# An antibody Fv against a helical face of D-aminoacyl-tRNA deacylase

The surface that this antibody Fv covered on Mycobacterium tuberculosis D-aminoacyl-tRNA deacylase was built from two helical stretches and their adjoining loops. One stretch was rich in charged side chains, the other in alanines and other nonpolar residues. All structures and effects on binding described here came from computation, not experiment.

Target sequence: MRVLVQRVSSAAVRVDGRVVGAIRPDGQGLVAFVGVTHGDDLDKARRLAEKLWNLRVLADEKSASDMHAPILVISQFTLYADTAKGRRPSWNAAAPGAVAQPLIAAFAAALRQLGAHVEAGVFGAHMQVELVNDGPVTVMLEG

Starting Fv: VH: QVQLVQSGAEVKKPGASVKVSCKASGYTYTGYIIHWVRQAPGQGLEWMGYILSNALLLKYNEKFKGKATMTSDTSASTAYMELSSLRSDDTAVYYCAREDLSELYFDYWGQGTTVTVSS VL: DIVMTQSPSTLSASVGDRVTITCKASQSVGKFLAWYQQKPGKAPKLLISDATNLQSGVPSRFSGSGSGTEFTLTISSLQPDDFATYFCQQLYSSNYTFGQGTKLEIK

Computed backbone of the complex, before any changes:
Amino acid sequence: MRVLVQRVSSAAVRVDGRVVGAIRPDGQGLVAFVGVTHGDDLDKARRLAEKLWNLRVLADEKSASDMHAPILVISQFTLYADTAKGRRPSWNAAAPGAVAQPLIAAFAAALRQLGAHVEAGVFGAHMQVELVNDGPVTVMLEG
Amino acid sequence: QVQLVQSGAEVKKPGASVKVSCKASGYTYTGYIIHWVRQAPGQGLEWMGYILSNALLLKYNEKFKGKATMTSDTSASTAYMELSSLRSDDTAVYYCAREDLSELYFDYWGQGTTVTVSS
Amino acid sequence: DIVMTQSPSTLSASVGDRVTITCKASQSVGKFLAWYQQKPGKAPKLLISDATNLQSGVPSRFSGSGSGTEFTLTISSLQPDDFATYFCQQLYSSNYTFGQGTKLEIK
């Protein structure tokens, strides 16, 4: 499981021109792009959620848990793109949607159980993600 | 009206196998996880493993690898657990339980299936 | 494996009493903890999720508290229907370990 984390001053996701999730932090928030690979399980989802919640990437080395920062969760199977061969990416390392959807739901639910305000995109939809990376700060978490 | 209905009680000899069923109704079976939990007589609860309803995601407690085999039939909305090479210490009540993917806890349980292994 | 230790193992109390059951984890489980009630010959019933969230249809006399390594289930005024065994379960890590149970006996 891979989580690409961006520190943001604002973020929103649109499907068919309509906002389906947005965060407007009083300061900073996080966008988490989540990809699932074969062999991932519920444990990895829960552990990466806790890792993200306590990751000290906000101003003054604070975590989202320290600042009660909001988190926007977006499914992103392309984090498992294999670009080693030619110019066309392969997606063989990405888990099927029927596996990825439940694990991303578990990741978001784990964040909510830890106390996070979580907004989410729509799994499998064509999504337009708008964000302002505030830093920039971009970190990859992997479990 | 969410229900998990398990197969009836079984009495087996050592060395036999048993297949316990867990039929789901009152909800859309796909997209949920089924857990298996055992309770030996007078004992606590022990998690055995889980299976996603489409059988594409599963995990065993290491203690039960080789003993238990979990399967799922989406067309019948039914999860199964087979126990092989039964021993007297496999005597227990075996429960199935549903996990909602958005809630992360076991919200509905089957009534349990008593498996008795005796010579 | 995360070990969940409940205390007491058995508790005798009268109708109307306030009772408290504790659950201790061998390492932090955050708020990933559930409480169950089990009556003789019946499946467990979920009472509390996320350490503190009372499930729909569960009487308001039940409450949960705690986080990390120490958790409590409280029954504010014990009723005859509350005779049962109570289990905690951690949902933080694989093996999803249960406590050994607390048998609540009504005097």
């Amino acid at each position: 499981m891979r989580v690409l984390v961006q520190r943001v001053s604002s973020a929103a996701v649109r499907v068919d021109g309509r906002v389906v999730g947005a965060i407007r932090p009083d300061g900073q928030g996080l966008v988490a792009f989540v990809g699932v690979t074969h062999g991932d399980d519920l444990d990895k989802a829960r552990r990466l959620a806790e890792k993200l919640w306590n990751l000290r990437v906000l101003a003054d080395e604070k975590s989202a848990s320290d600042m009660h920062a909001p988190i926007l969760v977006i499914s992103q199977f392309t984090l498992y793109a294999d670009t080693a061969k030619g110019r066309r990416p392969s997606w063989n390392a990405a888990a099927p949607g029927a596996v990825a959807q439940p694990l991303i739901a578990a990741f978001a639910a784990a964040l909510r159980q830890l106390g996070a305000h979580v907004e989410a995109g729509v799994f499998g939809a064509h999504m337009q993600v708008e964000l302002v990376n505030d830093g920039p700060v971009t970190v990859m978490l992997e479990g | 009206q969410v229900q998990l209905v398990q197969s009836g009680a079984e009495v087996k000899k050592p060395g036999a196998s048993v297949k316990v069923s867990c039929k789901a109704s009152g909800y859309t079976y796909t997209g949920y996880i089924i857990h298996w939990v055992r309770q030996a007589p007078g004992q606590g609860l022990e998690w055995m493993g889980y299976i996603l309803s489409n059988a594409l995601l599963l995990k065993y407690n290491e203690k039960f690898k080789g003993k238990a085999t979990m399967t799922s039939d989406t067309s019948a909305s039914t999860a199964y657990m087979e126990l092989s090479s039964l021993r007297s210490d496999d005597t227990a009540v075996y429960y199935c339980a549903r996990e909602d993917l958005s809630e992360l806890y076991f919200d509905y349980w089957g009534q349990g299936t008593t498996v008795t292994v005796s010579s | 494996d995360i070990v969940m230790t409940q205390s007491p193992s058995t508790l005798s109390a009268s109708v109307g009493d306030r009772v408290t059951i504790t659950c201790k984890a061998s390492q932090s489980v955050g708020k990933f903890l559930a409480w169950y009630q089990q009556k003789p010959g019946k499946a467990p019933k979920l009472l509390i999720s996320d350490a503190t969230n009372l499930q729909s249809g569960v009487p308001s006399r039940f409450s949960g508290s705690g986080s990390g390594t120490e958790f409590t289930l409280t029954i504010s005024s014990l009723q005859p229907d509350d005779f049962a065994t109570y289990f905690c379960q951690q949902l933080y890590s694989s093996n999803y370990t249960f406590g050994q149970g607390t048998k609540l006996e009504i005097k």

The prefixes H: and L: mark the binder's heavy and light chains, and residues without a prefix belong to the target. Numbering is sequential along each chain and follows no antibody scheme.

At the outset, the heavy chain covered L42 and the nonpolar stretch from V99 to A110, with salt bridges to D41, D43 and R46. The light chain hydrogen-bonded to D43, R46, E50 and Q113. Each trial was built on and compared with the template, meaning the best design up to that point.

## The heavy-chain loops over P102

In trial 1, the H:L101M/H:F106L variant was compared with the starting template, and its predicted binding was judged far better. In CDR-H3, H:L101 had rested against P102. The longer, more flexible methionine also reached L42 and L103, and its backbone hydrogen-bonded to that of A106. Position H:106 made no lasting target contact with either side chain. Fuller nonpolar packing may have helped, but the two replacements could not be separated here. Both were carried forward.

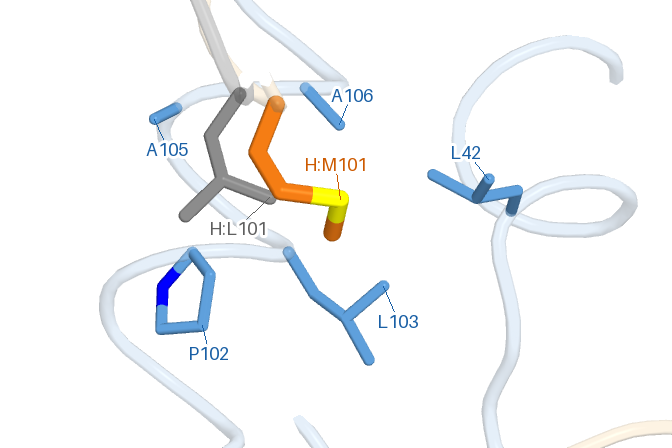
H:L101M beside L42, P102, L103 and A106, with the old side chain gray, the new one orange and target residues blue. Here and below, any dashes link polar atoms that lie close in one sampled model; the text goes by what most predictions agree on, which may be fewer bonds.

With H:L52M in place in trial 2, the target was predicted to be engaged far worse than by the template. The CDR-H2 leucine had only grazed A98 and P102, whereas methionine packed against P102. However, H:Y50 lost its hydrogen bond to the L42 backbone and H:L57 came off D41, suggesting that fitting in the longer side chain disturbed the rest of the loop.

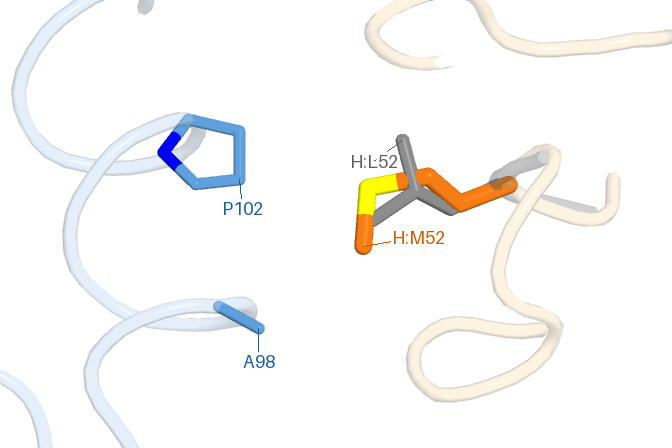
H:L52M with target residues A98 and P102.

## The charged patch around D43 and R46

The L:S94T variant of trial 3 showed poorer computed binding. In CDR-L3, threonine kept the serine's backbone and side-chain hydrogen bonds to D43 and added packing against it. Meanwhile, H:K59 lost its salt bridge to D43, and H:M101 lost its contacts with L103 and A106. Branching so near the backbone may have shifted the way the Fv sat, and serine was retained.

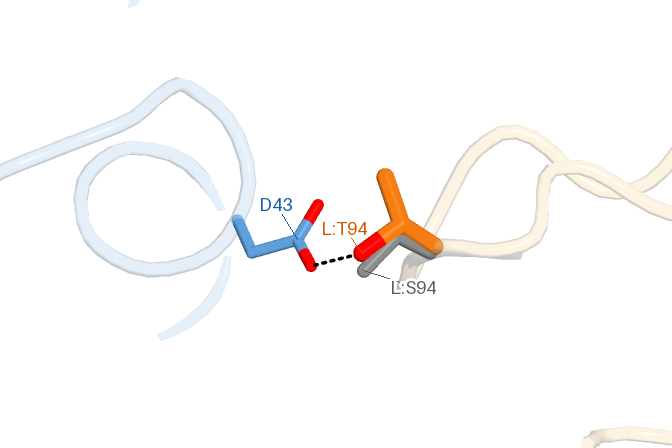
L:S94T next to target residue D43.

For H:E99M, in trial 4, the model returned improved binding to the target. This CDR-H3 position gave up a salt bridge with R46 and packed against L42 instead. R46 gained packing and a backbone hydrogen bond from L:Y92, and H:L52 settled on P102, although H:M101 let go of L103 and A106. Burying a carboxylate costs hydration that a salt bridge does not always repay, so a nonpolar neighbor for L42 was plausibly the better trade. This variant became the template.

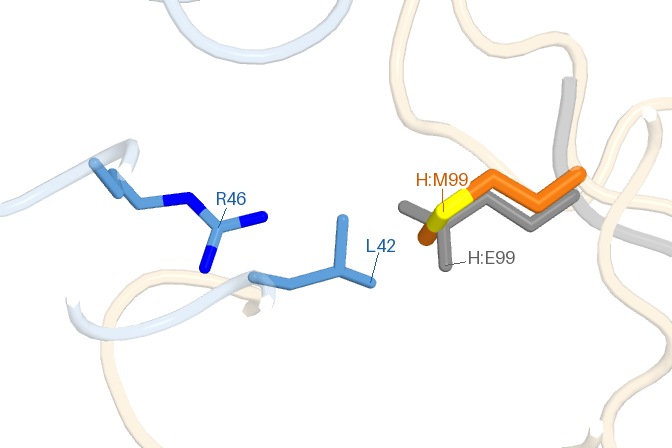
H:E99M with target residues L42 and R46.

## The helix from A106 to Q113

Our calculations indicated that H:Y105R/L:F32G, in trial 5, was about neutral toward complex formation. H:Y105 had only brushed Q113, and arginine found no steady partner. In CDR-L1, glycine gave up the phenylalanine's packing on A110, Q113 and L114, leaving a faint contact with Q113. Hydrogen bonds from H:N54 to A98, H:E103 to Q113 and L:Y96 to D43 also disappeared. The contacts did not explain why these losses cost so little. Neither replacement was kept.

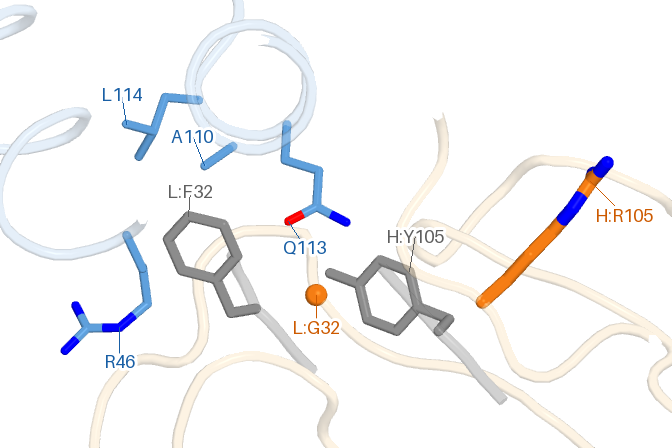
H:Y105R/L:F32G with target residues R46, A110, Q113 and L114.

In trial 6, H:L104D was set against the template, and its predicted binding was judged far worse. The CDR-H3 leucine had lain across A106 and A109. The variant could not be placed reliably on the target, so its contacts were unknown. A likely difficulty was that alanine methyl groups offer a carboxylate nothing in exchange for its water.

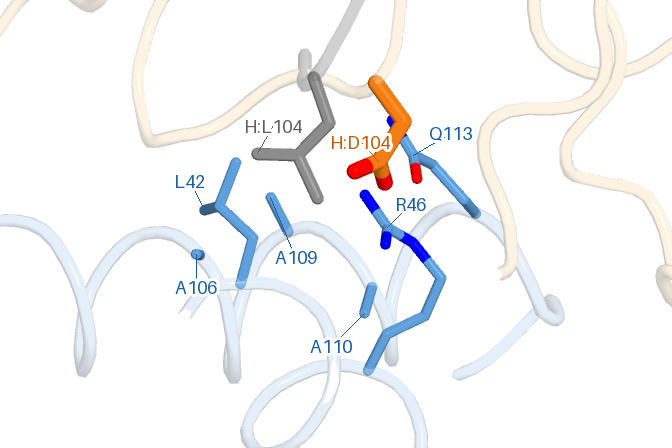
H:L104D laid onto the template's pose, near R46, A106, A109 and A110.

With H:E103K in trial 7, the modelled Fv engaged the target about as well as the template did. This CDR-H3 residue bonded to Q113 through its backbone both before and after, which probably explained why reversing the charge mattered little. At R46, the L:Y92 contacts gave way to a hydrogen bond from L:Y96. The template kept its glutamate.

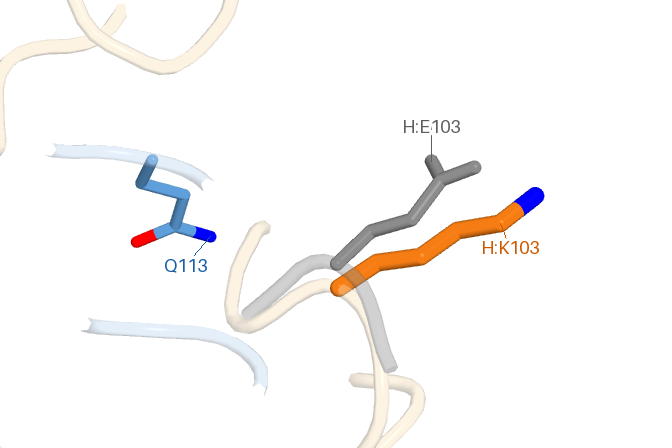
H:E103K beside target residue Q113.

## The light-chain loops at D43 and Q113

The L:S93H variant of trial 8 showed essentially unchanged predicted binding. Serine had scarcely reached D43, while histidine packed against it and hydrogen-bonded to both D43 and R47. R46 again exchanged L:Y92 for L:Y96. New bonds to charged surface residues may only have replaced those made with water, and the histidine was not adopted.

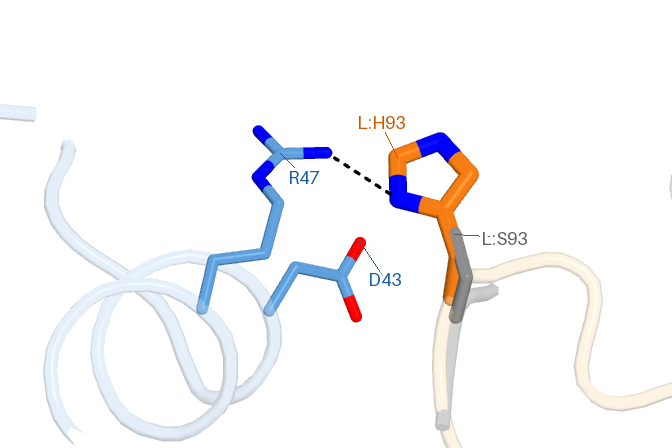
L:S93H with target residues D43 and R47.

The model's output for L:S94A/L:Y96F, in trial 9, was impaired binding. Removing both hydroxyls removed their hydrogen bonds to D43, although the backbone bond from L:94 survived. New packing of L:F96 on L42 and a bond from L:S93 to D43 evidently did not compensate. The carboxylate may have been left with poorer partners overall, but neither replacement could be blamed alone.

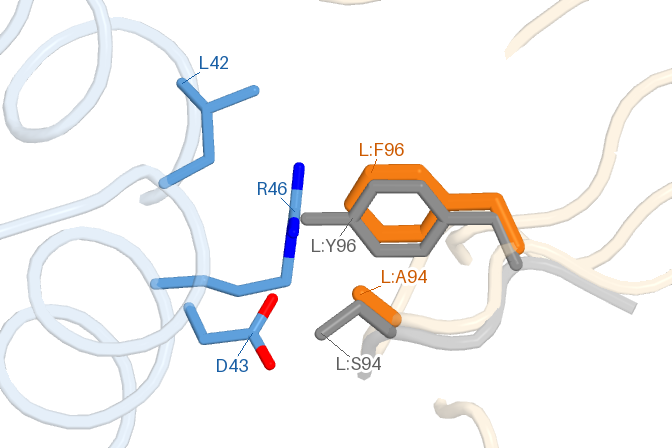
L:S94A/L:Y96F with target residues L42, D43 and R46.

In trial 10, the calculations indicated that L:K31T made little difference to complex formation. Lysine and threonine alike only skimmed Q113, as suited a peripheral CDR-L1 position, and the exchange of tyrosines at R46 recurred. The template stayed as it was.

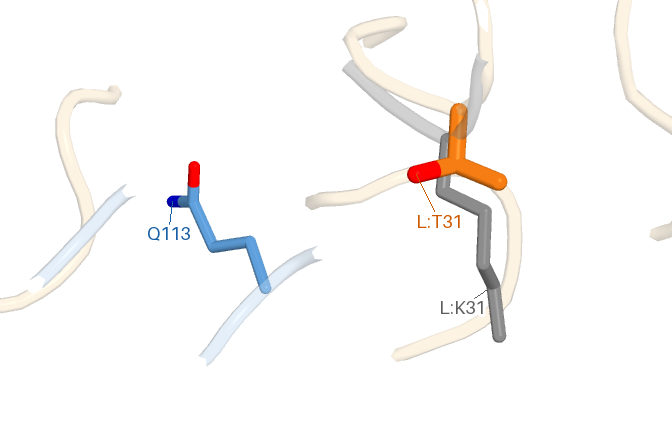
L:K31T near target residue Q113.

When L:S94K was assessed in trial 11, its predicted binding was judged roughly equivalent, and it was not kept. Lysine preserved the backbone hydrogen bond to D43 but lost the side-chain one, while L:Y92 moved from R46 to R47. The serine hydroxyl therefore seemed dispensable here. The salt bridge from H:K59 to D43 also broke, so that loss alone was unlikely to explain the earlier threonine result.

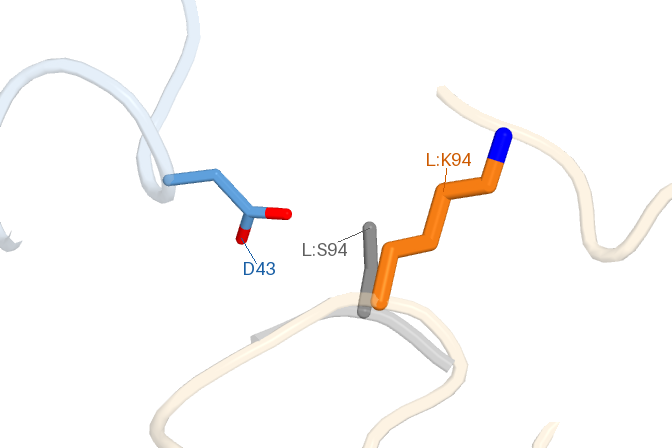
L:S94K next to target residue D43.

## CDR-H3 and CDR-L1 across the two helices

With the reversion H:M101L in trial 12, the target was expected to be held about as well as by the template. Both residues packed on P102, and L:Y92 released R46 at no apparent cost. Methionine stayed, but it was not needed in this background, where its extra contacts had already gone. The first trial's gain might thus have come from H:F106L, or from a role at L42 that H:M99 later took over.

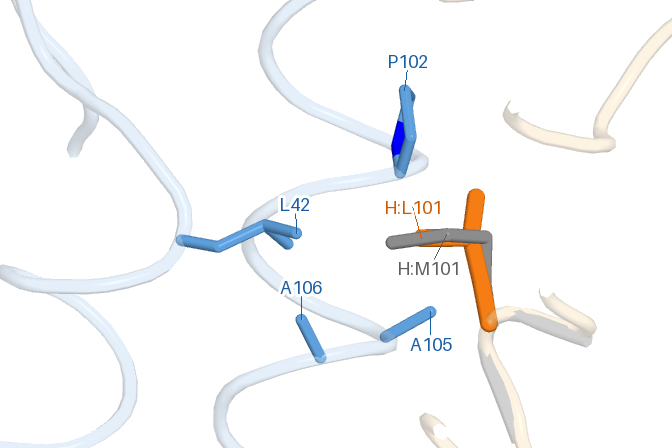
H:M101L with target residues L42, P102, A105 and A106.

The H:L104Q/L:F32N variant of trial 13 showed poorer modelled binding. Both amides hydrogen-bonded to R46, and the glutamine also packed on A106 and bonded to its backbone. Against that, H:104 left A109, the phenylalanine's packing on A110, Q113 and L114 vanished, H:M99 came off L42, and L:Y96 lost D43. Polar bonds seemed a poor substitute for nonpolar cover, in keeping with H:L104D, though the paired replacements left the cause uncertain.

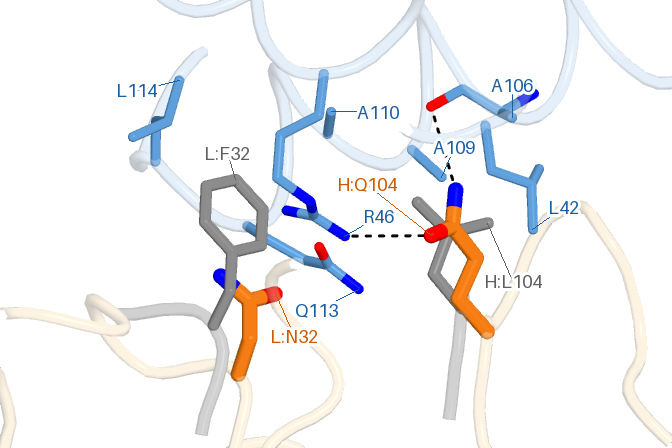
H:L104Q/L:F32N among target residues R46, A106, A109, A110 and Q113.

For L:F32V, in trial 14, the model reported improved binding. Where the aromatic ring had spread over A110, Q113 and L114, valine packed against R46 and Q113. The gain came even though L:D50 stopped packing on Q113 and L:Y96 lost its bond to D43. A compact nonpolar group may have fitted better between the long arginine and glutamine side chains. Valine joined the template.

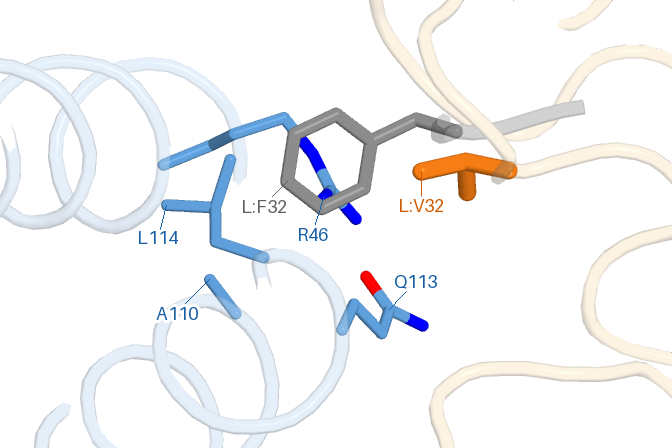
L:F32V with target residues R46, A110, Q113 and L114.

## The flanks at P102, E50 and D41

Our calculations indicated that H:M101F/L:Y92I, in trial 15, disfavored complex formation. Phenylalanine packed on P102 as methionine had. Isoleucine, however, made only glancing contact with D43 and R46, forfeiting the tyrosine's packing and hydrogen bonds at R46 and E50, while L:Y96 regained D43. Several neutral variants had shed the same R46 contacts, so losing E50 was the more suspicious change, although a penalty from H:F101 could not be excluded.

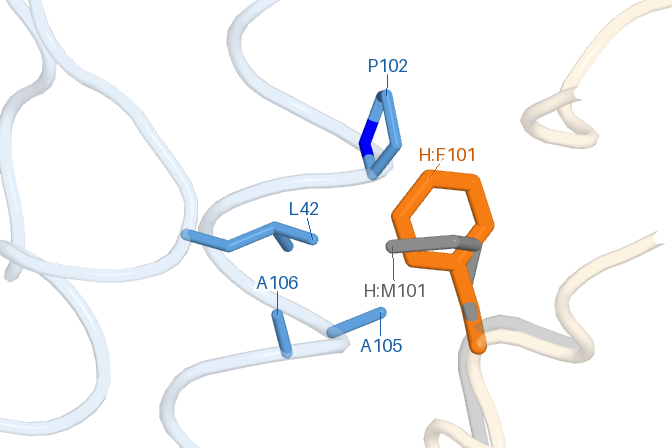
H:M101F with target residues L42, P102, A105 and A106.

In trial 16, H:L57Y/L:V32Y was weighed against the template, and its predicted binding was judged far worse. The CDR-H2 tyrosine stayed on D41, exchanged L103 for V99 and bonded to the D40 backbone. L:Y32 kept R46 but lost Q113. R46 passed from L:Y92 to H:L104, L:D50 packed on Q113 again, and H:Y50 lost its bond to the L42 backbone, as it had with H:L52M. Either ring, or both, may have been too bulky for the existing fit.

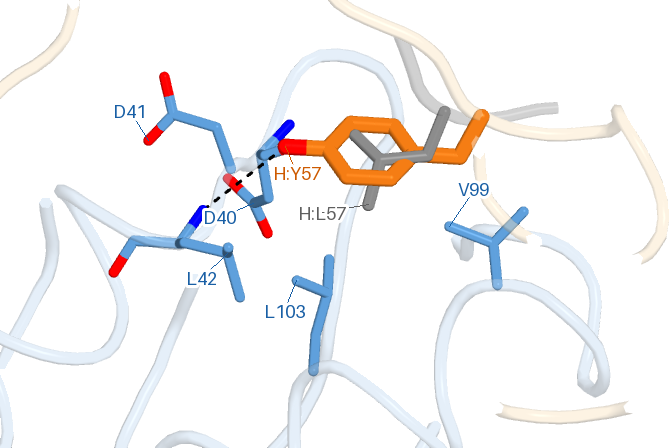
H:L57Y with target residues D40, D41, L42, V99 and L103.

## The interface as a whole

The best design was that of trial 14, carrying H:E99M/H:L101M/H:F106L/L:F32V. It was predicted to bind far better than the starting Fv, and its interface was modelled with confidence.

Final Fv: VH: QVQLVQSGAEVKKPGASVKVSCKASGYTYTGYIIHWVRQAPGQGLEWMGYILSNALLLKYNEKFKGKATMTSDTSASTAYMELSSLRSDDTAVYYCARMDMSELYLDYWGQGTTVTVSS VL: DIVMTQSPSTLSASVGDRVTITCKASQSVGKVLAWYQQKPGKAPKLLISDATNLQSGVPSRFSGSGSGTEFTLTISSLQPDDFATYFCQQLYSSNYTFGQGTKLEIK

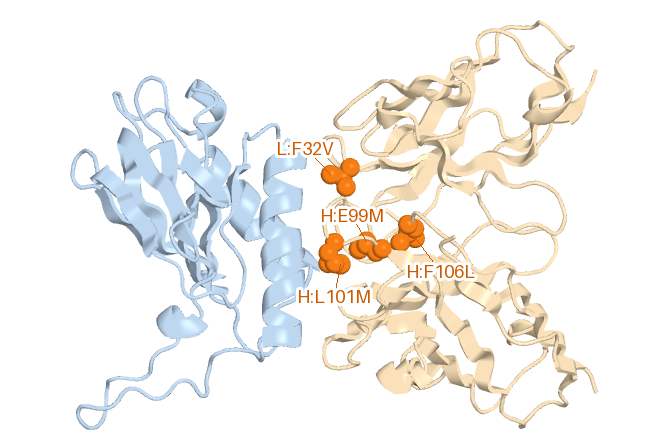
The whole final complex, with the target pale blue, the binder pale orange and side chains that differ from the start as orange spheres.

The predictions favored a nonpolar CDR-H3 surface against this target: methionine at H:99 on L42, methionine or leucine at H:101 on P102, and leucine at H:104 across A106 and A109. At L:32 they preferred a compact valine against R46 and Q113. Around this center, the favored design kept leucines at H:52 and H:57, the bond from H:Y50 to the L42 backbone, tyrosine at L:92 against E50, and CDR-L3 hydrogen bonds to D43 and R46. Positions H:103, L:31 and L:93 tolerated the replacements tried without predicted benefit.

The predictions argued most strongly against aspartate at H:104 and against the variants that altered CDR-H2 and broke the H:Y50 bond. They also disfavored threonine at L:94, removing the L:94 and L:96 hydroxyls together, amides at both H:104 and L:32, and H:M101F/L:Y92I. Added hydrogen bonds did not by themselves improve predicted binding, whereas every gain came with nonpolar replacements.